Client: An exposed histidine stands out on this target, set in a loop beside a glycine and a leucine. The target is a phytocyanin domain-containing protein from Erythranthe guttata, and phytocyanins are plant copper proteins. The binder is a small helical protein.
The target sequence: MALKKLVVVLLGVMLESNKVDATVWNVGDHGWTFDVQGWESGKNFMAGDTLVFNYKVGDHSVTIVNESNYKECIVPEDAIIYSSGHDEFVLNKGITYFTCGILGHCTAGMHIAPYAA
The starting binder, our first current lead: SEDEIDRAIIAIIDGILDEIQREMDEEGLENMPREQLEALLKRLAERLKILTRRREAAEARPNPNLEVIAALEASMARIQRMMRQIAYAIQAQ

Predicted complex (target, then binder):
Amino acid sequence: MALKKLVVVLLGVMLESNKVDATVWNVGDHGWTFDVQGWESGKNFMAGDTLVFNYKVGDHSVTIVNESNYKECIVPEDAIIYSSGHDEFVLNKGITYFTCGILGHCTAGMHIAPYAA
Amino acid sequence: SEDEIDRAIIAIIDGILDEIQREMDEEGLENMPREQLEALLKRLAERLKILTRRREAAEARPNPNLEVIAALEASMARIQRMMRQIAYAIQAQ
């Protein structure tokens, strides 16, 4: 009786520790669109989490830039631009700077900078 | 009907775009300070957001009206061209 209860408690603890698996986040309350600005605020991202950018092909794109280019909304000529309509990115520890590479969109609000612990 | 609502929205937004275009033409983009150019981008993006949502709704209807969808996309393309012109002007400063 006592041993079975101890085993159930230990299994419960081990199962709860496995609940810290990576999370998949759908970026934006309405997808990757002009109302996305500030979506990342107040969220607890972890390294290994996945961000999913959903949009109609042709409406937007996704690029990762450095902090300086993020602040200035510059997409360098050698940037890798994702435009599939469903782009997935695994977060590394720290801040990742995402913008839309379509001219004018970043300045108009298409940017997020999530921090992953 | 939803088609009539979409056509009314397009007409209203096209009128706003005409007004913004006149502002751009009369002042000249090269003469506008960066803050004013960024404000124009945000005004255009708000209209683009509205049209994008209407286009998505129009595409999702059981019997989509292709003429309405094409009209929505034409106004969206016009906004994109205006935003591109303004973005180039910002980069030139």

Consultant: The histidine is His105, with Leu103 and Gly104 just before it. Around them lie Phe34, Asp35, Lys56, Asp59, Thr107 and Ala108, plus Glu72 on a helix. The binder's second and third helices cover this patch. Structures and outcomes alike are computed, not measured, so read every binding effect here as a model's prediction, not an experimental finding.

Client: The first step pairs K42S and R55Q, both on helix 2. True or false: with them, the binder no longer binds the target as well as the current lead?

Consultant: False; it is predicted to bind about as well, so the lead stays. Lys42 only grazed the target's Thr107 and Ala108, while Arg55 paired with Asp59 and lay against Lys56, a like charge. Ser42 and Gln55 make no steady contact. The pose differs too, which may be how the lost pairing is absorbed.

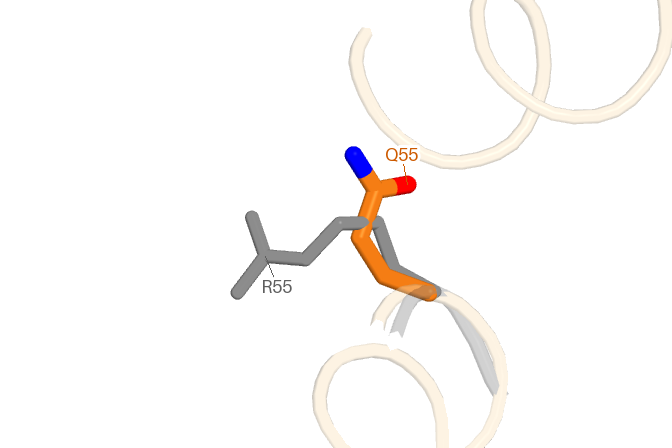
Close-up of R55Q, old side chain gray and new one orange, with the old binder laid onto the new pose; no target residue is close enough to be drawn. Only one of the repeated predictions is pictured each time, with dashes for its possible hydrogen bonds; the discussion ignores those that don't recur across predictions.

Client: Next is L41M, mid-helix 2, where the leucine rests on the target's Gly104 and Thr107. Verdict on L41M?

Consultant: Detrimental, and by a large predicted margin; the lead stays. The model finds no placement for the methionine variant that it can trust. Both side chains are nonpolar, so the contacts don't explain so steep a fall.

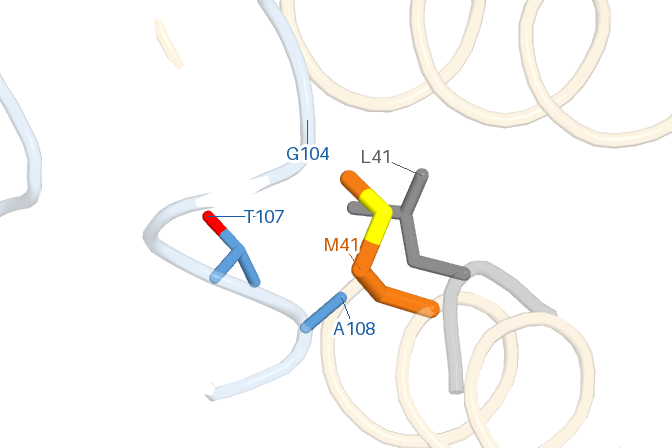
Close-up of L41M with the target's Gly104, Thr107 and Ala108.

Client: Now R47Q on helix 2 and Y88R on helix 3. Would they help or hurt the interaction with the target?

Consultant: Help, plainly, by prediction; both edits are carried forward in a new current lead. Position 47 has no steady target contact before or after. At 88, tyrosine lay against Leu103, and arginine still does. The contacts don't account for the gain, and neither edit can claim it alone.

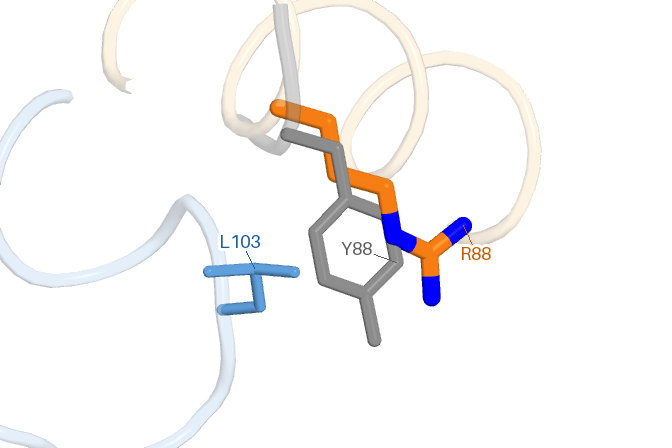
Close-up of Y88R with the target's Leu103.

Client: On helix 2, Glu56 sits near the target's Asp59, acid beside acid. Rate E56R: helps, hurts, or neutral?

Consultant: Hurts, with a large predicted loss; the lead stays. A positive charge near Asp59 looks sensible on paper, yet the model cannot place this variant reliably. The contacts give no explanation.

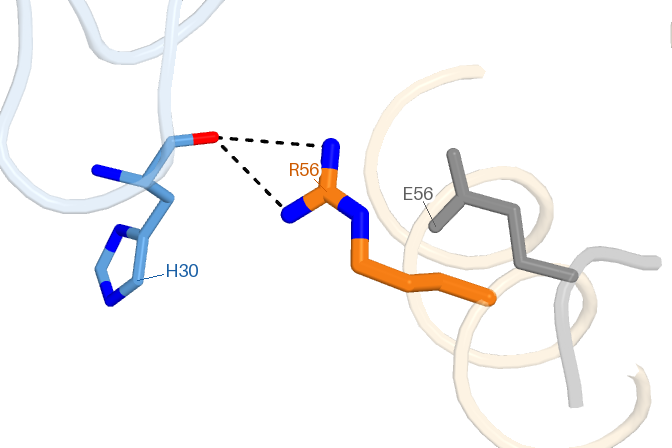
Close-up of E56R with the target's His30.

Client: L41M returns, this time on the lead carrying Gln47 and Arg88. Is it true that L41M would leave binding to the target unaffected?

Consultant: No, predicted binding would drop, and far. The lead keeps Leu41 on Gly104 and Thr107. The new background does not rescue methionine: again there is no dependable placement, and the cause stays unclear.

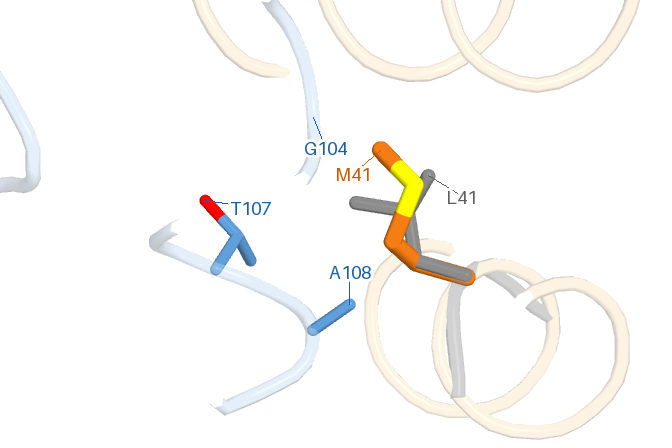
Close-up of L41M, laid onto the earlier design's pose, with the target's Gly104, Thr107 and Ala108.

Client: Then L41M and E56R together. True or false: with both, the binder no longer binds the target as well as the current lead?

Consultant: True, it is predicted to bind far less well, and the lead stays. Leu41's contacts with Gly104 and Thr107, and Glu56's place near Asp59, give way to a complex the model cannot pin down. Each edit also failed alone, so neither compensates for the other.

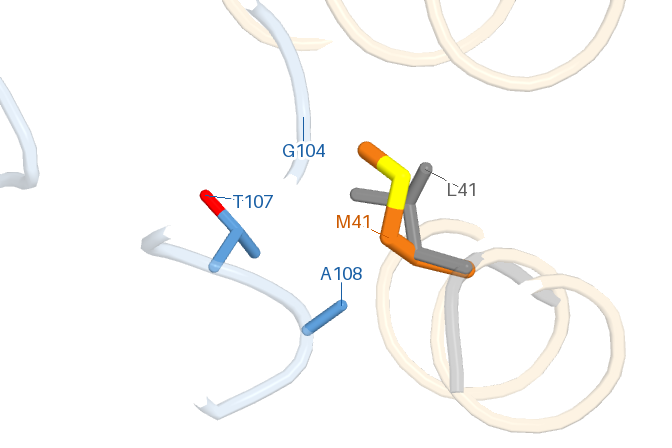
Close-up of L41M, laid onto the earlier design's pose, with the target's Gly104, Thr107 and Ala108.

Client: On helix 3, Arg84 and Arg88 both lie against the target's Leu103. Verdict on R84K with R88H?

Consultant: Detrimental, with a large predicted loss; the lead stays. Lys84 and His88 both still touch Leu103, and the binder's Lys49 even gains contact with Asp35. The contacts therefore don't explain the result, nor show which edit is responsible.

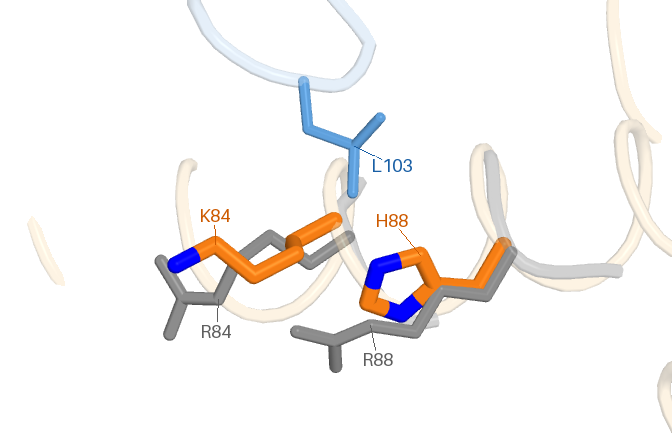
Close-up of R84K and R88H with the target's Leu103.

Client: Back to helix 2, where Arg55 pairs with Asp59 and lies against Lys56. Would R55K help or hurt the interaction with the target?

Consultant: Hurt, and badly, by prediction; the lead stays. Lysine keeps the positive charge, but the model finds no trustworthy placement. Charge alone, it seems, does not make the two interchangeable here.

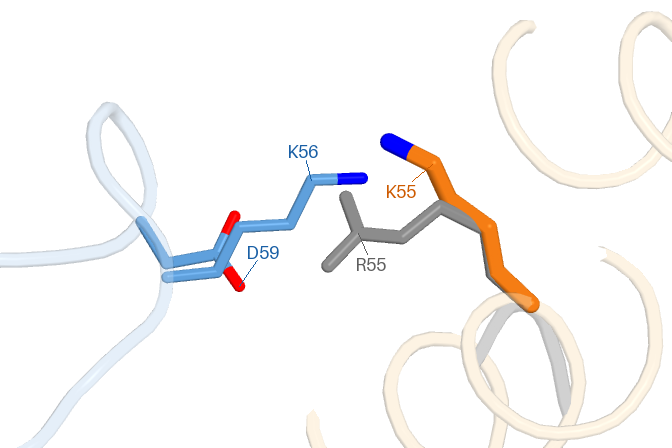
Close-up of R55K, laid onto the earlier design's pose, with the target's Lys56 and Asp59.

Client: Now L41K on helix 2 with V68I on helix 3, the latter away from any steady target contact. Rate the pair: helps, hurts, or neutral?

Consultant: Neutral, by prediction; the lead stays. Leu41 gives up Gly104 and Thr107, and Lys41 only grazes Glu72 and Thr107. Ile68 stays out of contact. The pose shifts: Ala45 and Leu48 leave Phe34, Ala45 reaching Thr107 and Ala108 and Leu48 reaching Gly104. Those new contacts may offset the lost ones.

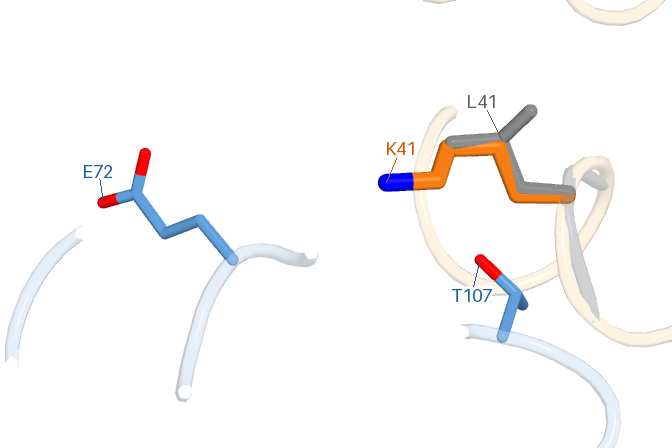
Close-up of L41K, with the old binder laid onto the new pose, and the target's Glu72 and Thr107.

Client: Next, E38R on helix 2, where the glutamate touches Thr107, and M83L on helix 3, where the methionine touches Phe34. Is it true that these edits would leave binding to the target unaffected?

Consultant: No, predicted binding would drop, plainly; the lead stays. Arg38 does pair with the target's Glu72, as opposite charges should, and Leu83 moves to Leu103. But the pose shifts, and Leu41 loses Gly104 and Thr107. Other contacts form along helix 2, so the balance is hard to read, and the edits cannot be separated.

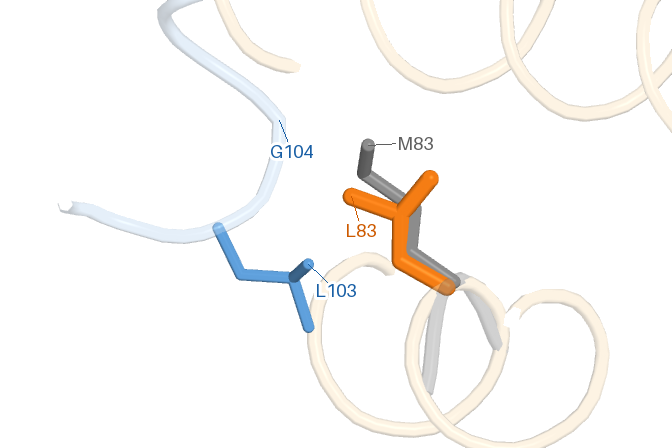
Close-up of M83L, with the old binder laid onto the new pose, and the target's Leu103 and Gly104.

Client: E56R comes back with Q80I, on helix 3, where Gln80 hydrogen-bonds to His105. True or false: with both, the binder no longer binds the target as well as the current lead?

Consultant: True, it is predicted to bind far less well; the lead stays. The model has no reliable placement for either new side chain. Isoleucine's side chain cannot hydrogen-bond to His105, which may add to the harm, but E56R already failed alone.

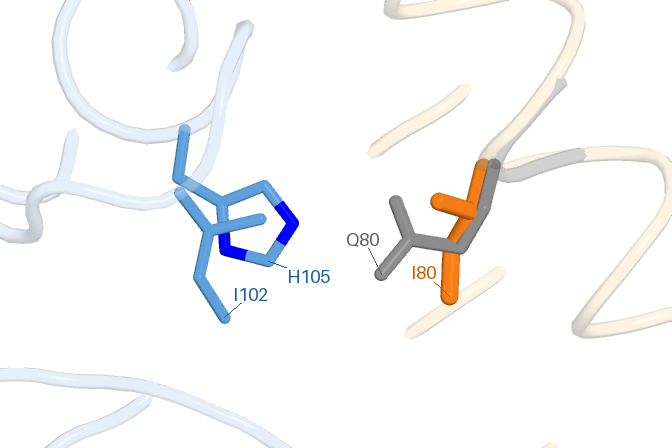
Close-up of Q80I, laid onto the earlier design's pose, with the target's Ile102 and His105.

Client: Arg55 again, now with its charge reversed. Verdict on R55D?

Consultant: Detrimental, with a large predicted loss; the lead stays. Asp55 pairs with Lys56 instead of Asp59, and in the shifted pose Leu41 loses Gly104. Giving up the Asp59 pairing may contribute, though R55Q, alongside K42S, gave it up at little predicted cost.

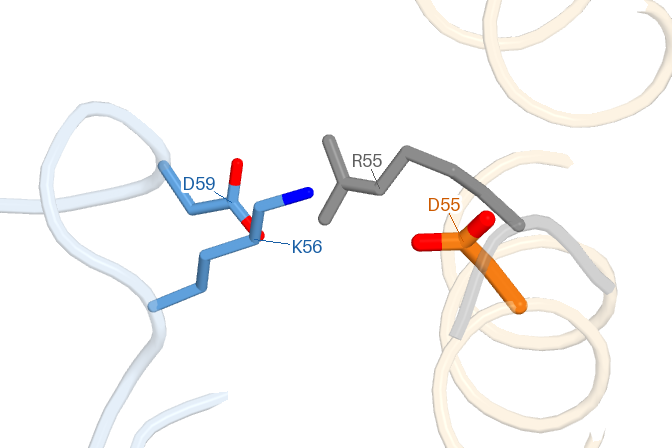
Close-up of R55D with the target's Lys56 and Asp59.

Client: R55K once more, with L66P on helix 3, at a position without steady target contact. Would they help or hurt the interaction with the target?

Consultant: Hurt, and badly, by prediction; the lead stays. Arg55's contacts with Asp59 and Lys56 are replaced by nothing the model can place with confidence. Proline tends to disrupt helices, which may add to the damage, but R55K was just as unwelcome alone.

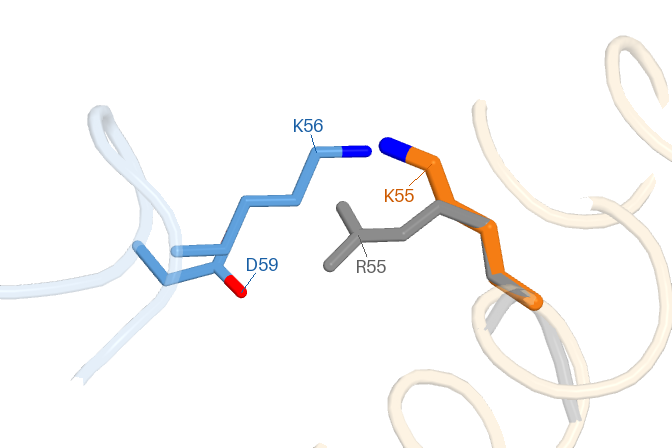
Close-up of R55K, laid onto the earlier design's pose, with the target's Lys56 and Asp59.

Client: And R55K with A87L, where Ala87 on helix 3 rests on the target's Leu103? Rate the pair: helps, hurts, or neutral?

Consultant: Hurts, plainly, by prediction; the lead stays. Lys55 has no steady contact, and Leu87 merely brushes Leu103. The pose shifts, with Ala45 and Leu48 reaching Thr107, Ala108 and Gly104 while Leu41 leaves the surface. Losing Arg55's pairing with Asp59 may matter, but A87L clouds the reading.

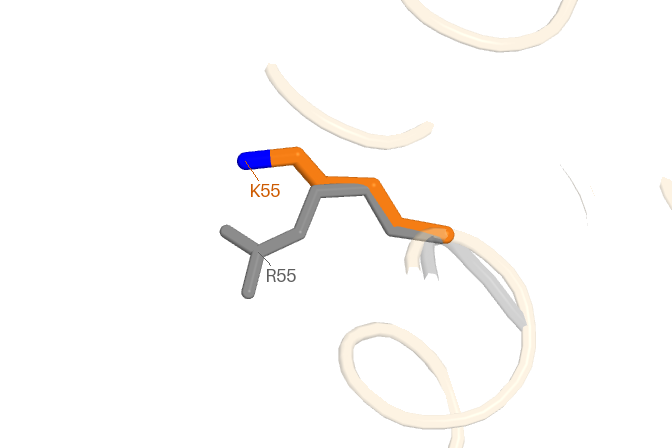
Close-up of R55K, with the old binder laid onto the new pose; no target residue is close enough to be drawn.

Client: Now T52V on helix 2, where the threonine just reaches Asp59, and R84A on helix 3, where the arginine touches Leu103. Is it true that they would leave binding to the target unaffected?

Consultant: No, predicted binding would rise, plainly; both edits are carried forward in a new current lead. Val52 still only brushes Asp59, and Ala84 still touches Leu103. Elsewhere, Lys49 forms a salt bridge with Asp35 and Met83 reaches Gly104. That added charge pairing may help, but the credit is shared.

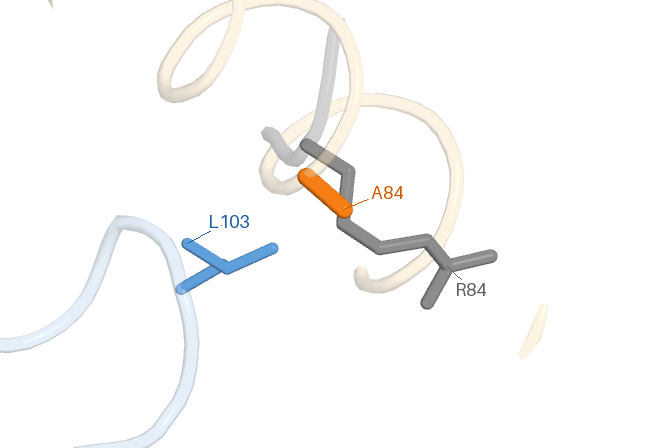
Close-up of R84A with the target's Leu103.

Client: Position 52 again, starting from that valine. True or false: with V52F, the binder no longer binds the target as well as the current lead?

Consultant: False; it is predicted to bind better, plainly, and V52F becomes part of the lead. Phe52 now rests on Phe34, Asp59, His60 and His105. A large aromatic side chain probably suits this partly aromatic pocket. The pose shifts as well: Ala45 gains Thr107 and Ala108, while Leu41 loses its contacts and Glu38 ends up near Glu72, a like charge.

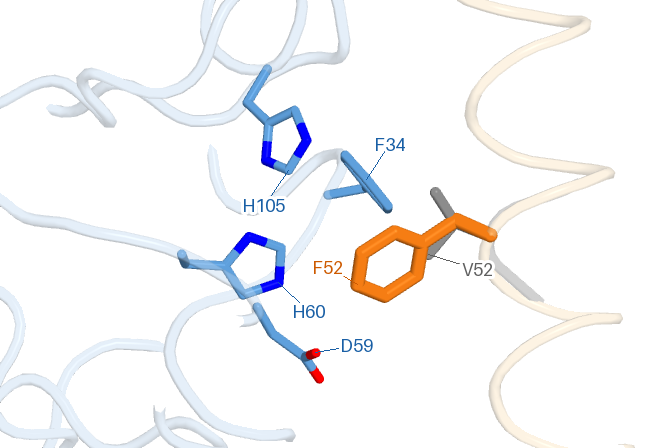
Close-up of V52F, with the old binder laid onto the new pose, and the target's Phe34, Asp59, His60 and His105.

Client: Next, L48Q on helix 2, where the leucine rests on Gly104, and Q91V on helix 3, where the glutamine skims Ile74. Verdict on the pair?

Consultant: Detrimental, with a large predicted loss; the lead stays. The model cannot settle the variant's placement. Polar glutamine may suit position 48 less well than leucine, but Q91V came along, so the blame is unassigned.

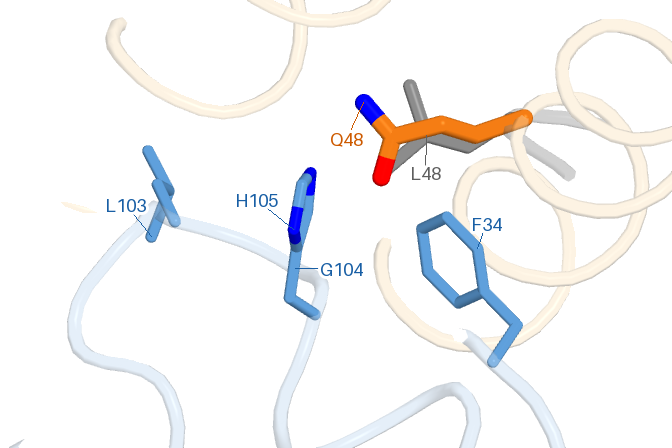
Close-up of L48Q with the target's Phe34, Leu103, Gly104 and His105.

Client: Then R34N and A45Y, both on helix 2. Arg34 pairs with the target's Glu72, and Ala45 touches Thr107 and Ala108. Would they help or hurt the interaction with the target?

Consultant: Hurt, and badly, by prediction; the lead stays. Neutral Asn34 cannot form Arg34's salt bridge, a likely part of the loss. Tyr45 keeps both of its contacts, but Leu48 swaps Gly104 for Phe34 and Gln80 leaves Leu103. The two edits remain entangled.

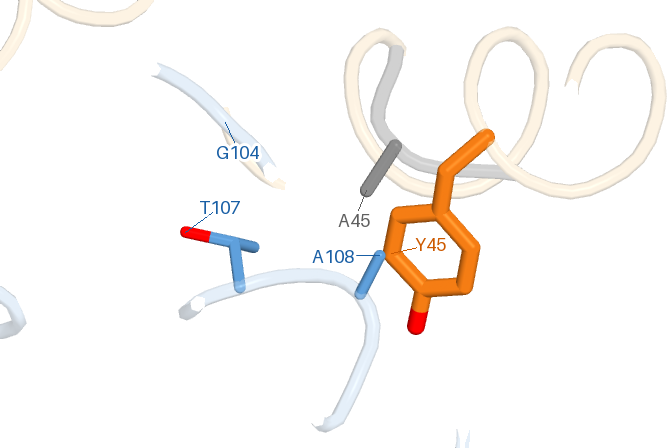
Close-up of A45Y with the target's Gly104, Thr107 and Ala108.

Client: So which design ends up best, and how does it differ from the start?

Consultant: The lead that gained V52F. It carries R47Q, T52F, R84A and Y88R relative to the start, and is predicted to bind far better than the start.
The final binder sequence: SEDEIDRAIIAIIDGILDEIQREMDEEGLENMPREQLEALLKRLAEQLKILFRRREAAEARPNPNLEVIAALEASMARIQRMMAQIARAIQAQ

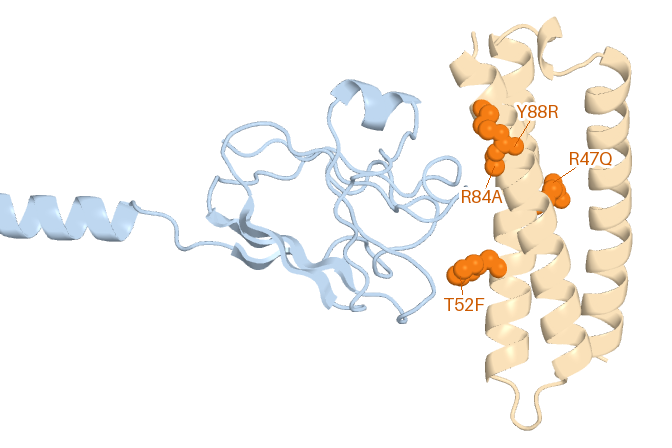
The whole final complex, target pale blue and binder pale orange, with the side chains that differ from the start as orange spheres.

Client: What, then, does this target want from a binder?

Consultant: The predictions favor a large aromatic at position 52, against Phe34, Asp59, His60 and His105; this is the clearest lesson, since V52F was tried alone. Around it, they favor positive charges facing the target's acids: Arg34 to Glu72, Lys49 to Asp35, Arg55 to Asp59. At 55, lysine and aspartate are best avoided; glutamine was tolerated once, alongside K42S.

Small or nonpolar side chains suit the Gly104 to Ala108 stretch, with Ala45, Leu48 and Met83 in contact there. Gln80 adds a hydrogen bond to the backbone of Leu103. Swaps at 45, 48, 80 and 83 all came out worse, but always with a partner edit, so those lessons are tentative. Along Leu103, Ala84 and Arg88 sit in the best design, though each arrived with another edit.

Two cautions resist explanation. Methionine at 41 is to be avoided, though lysine there, with V68I, cost little. Arginine at 56 is also to be avoided, even though Glu56 sits near Asp59. Matching charges on paper is not enough: the whole pose has to hold.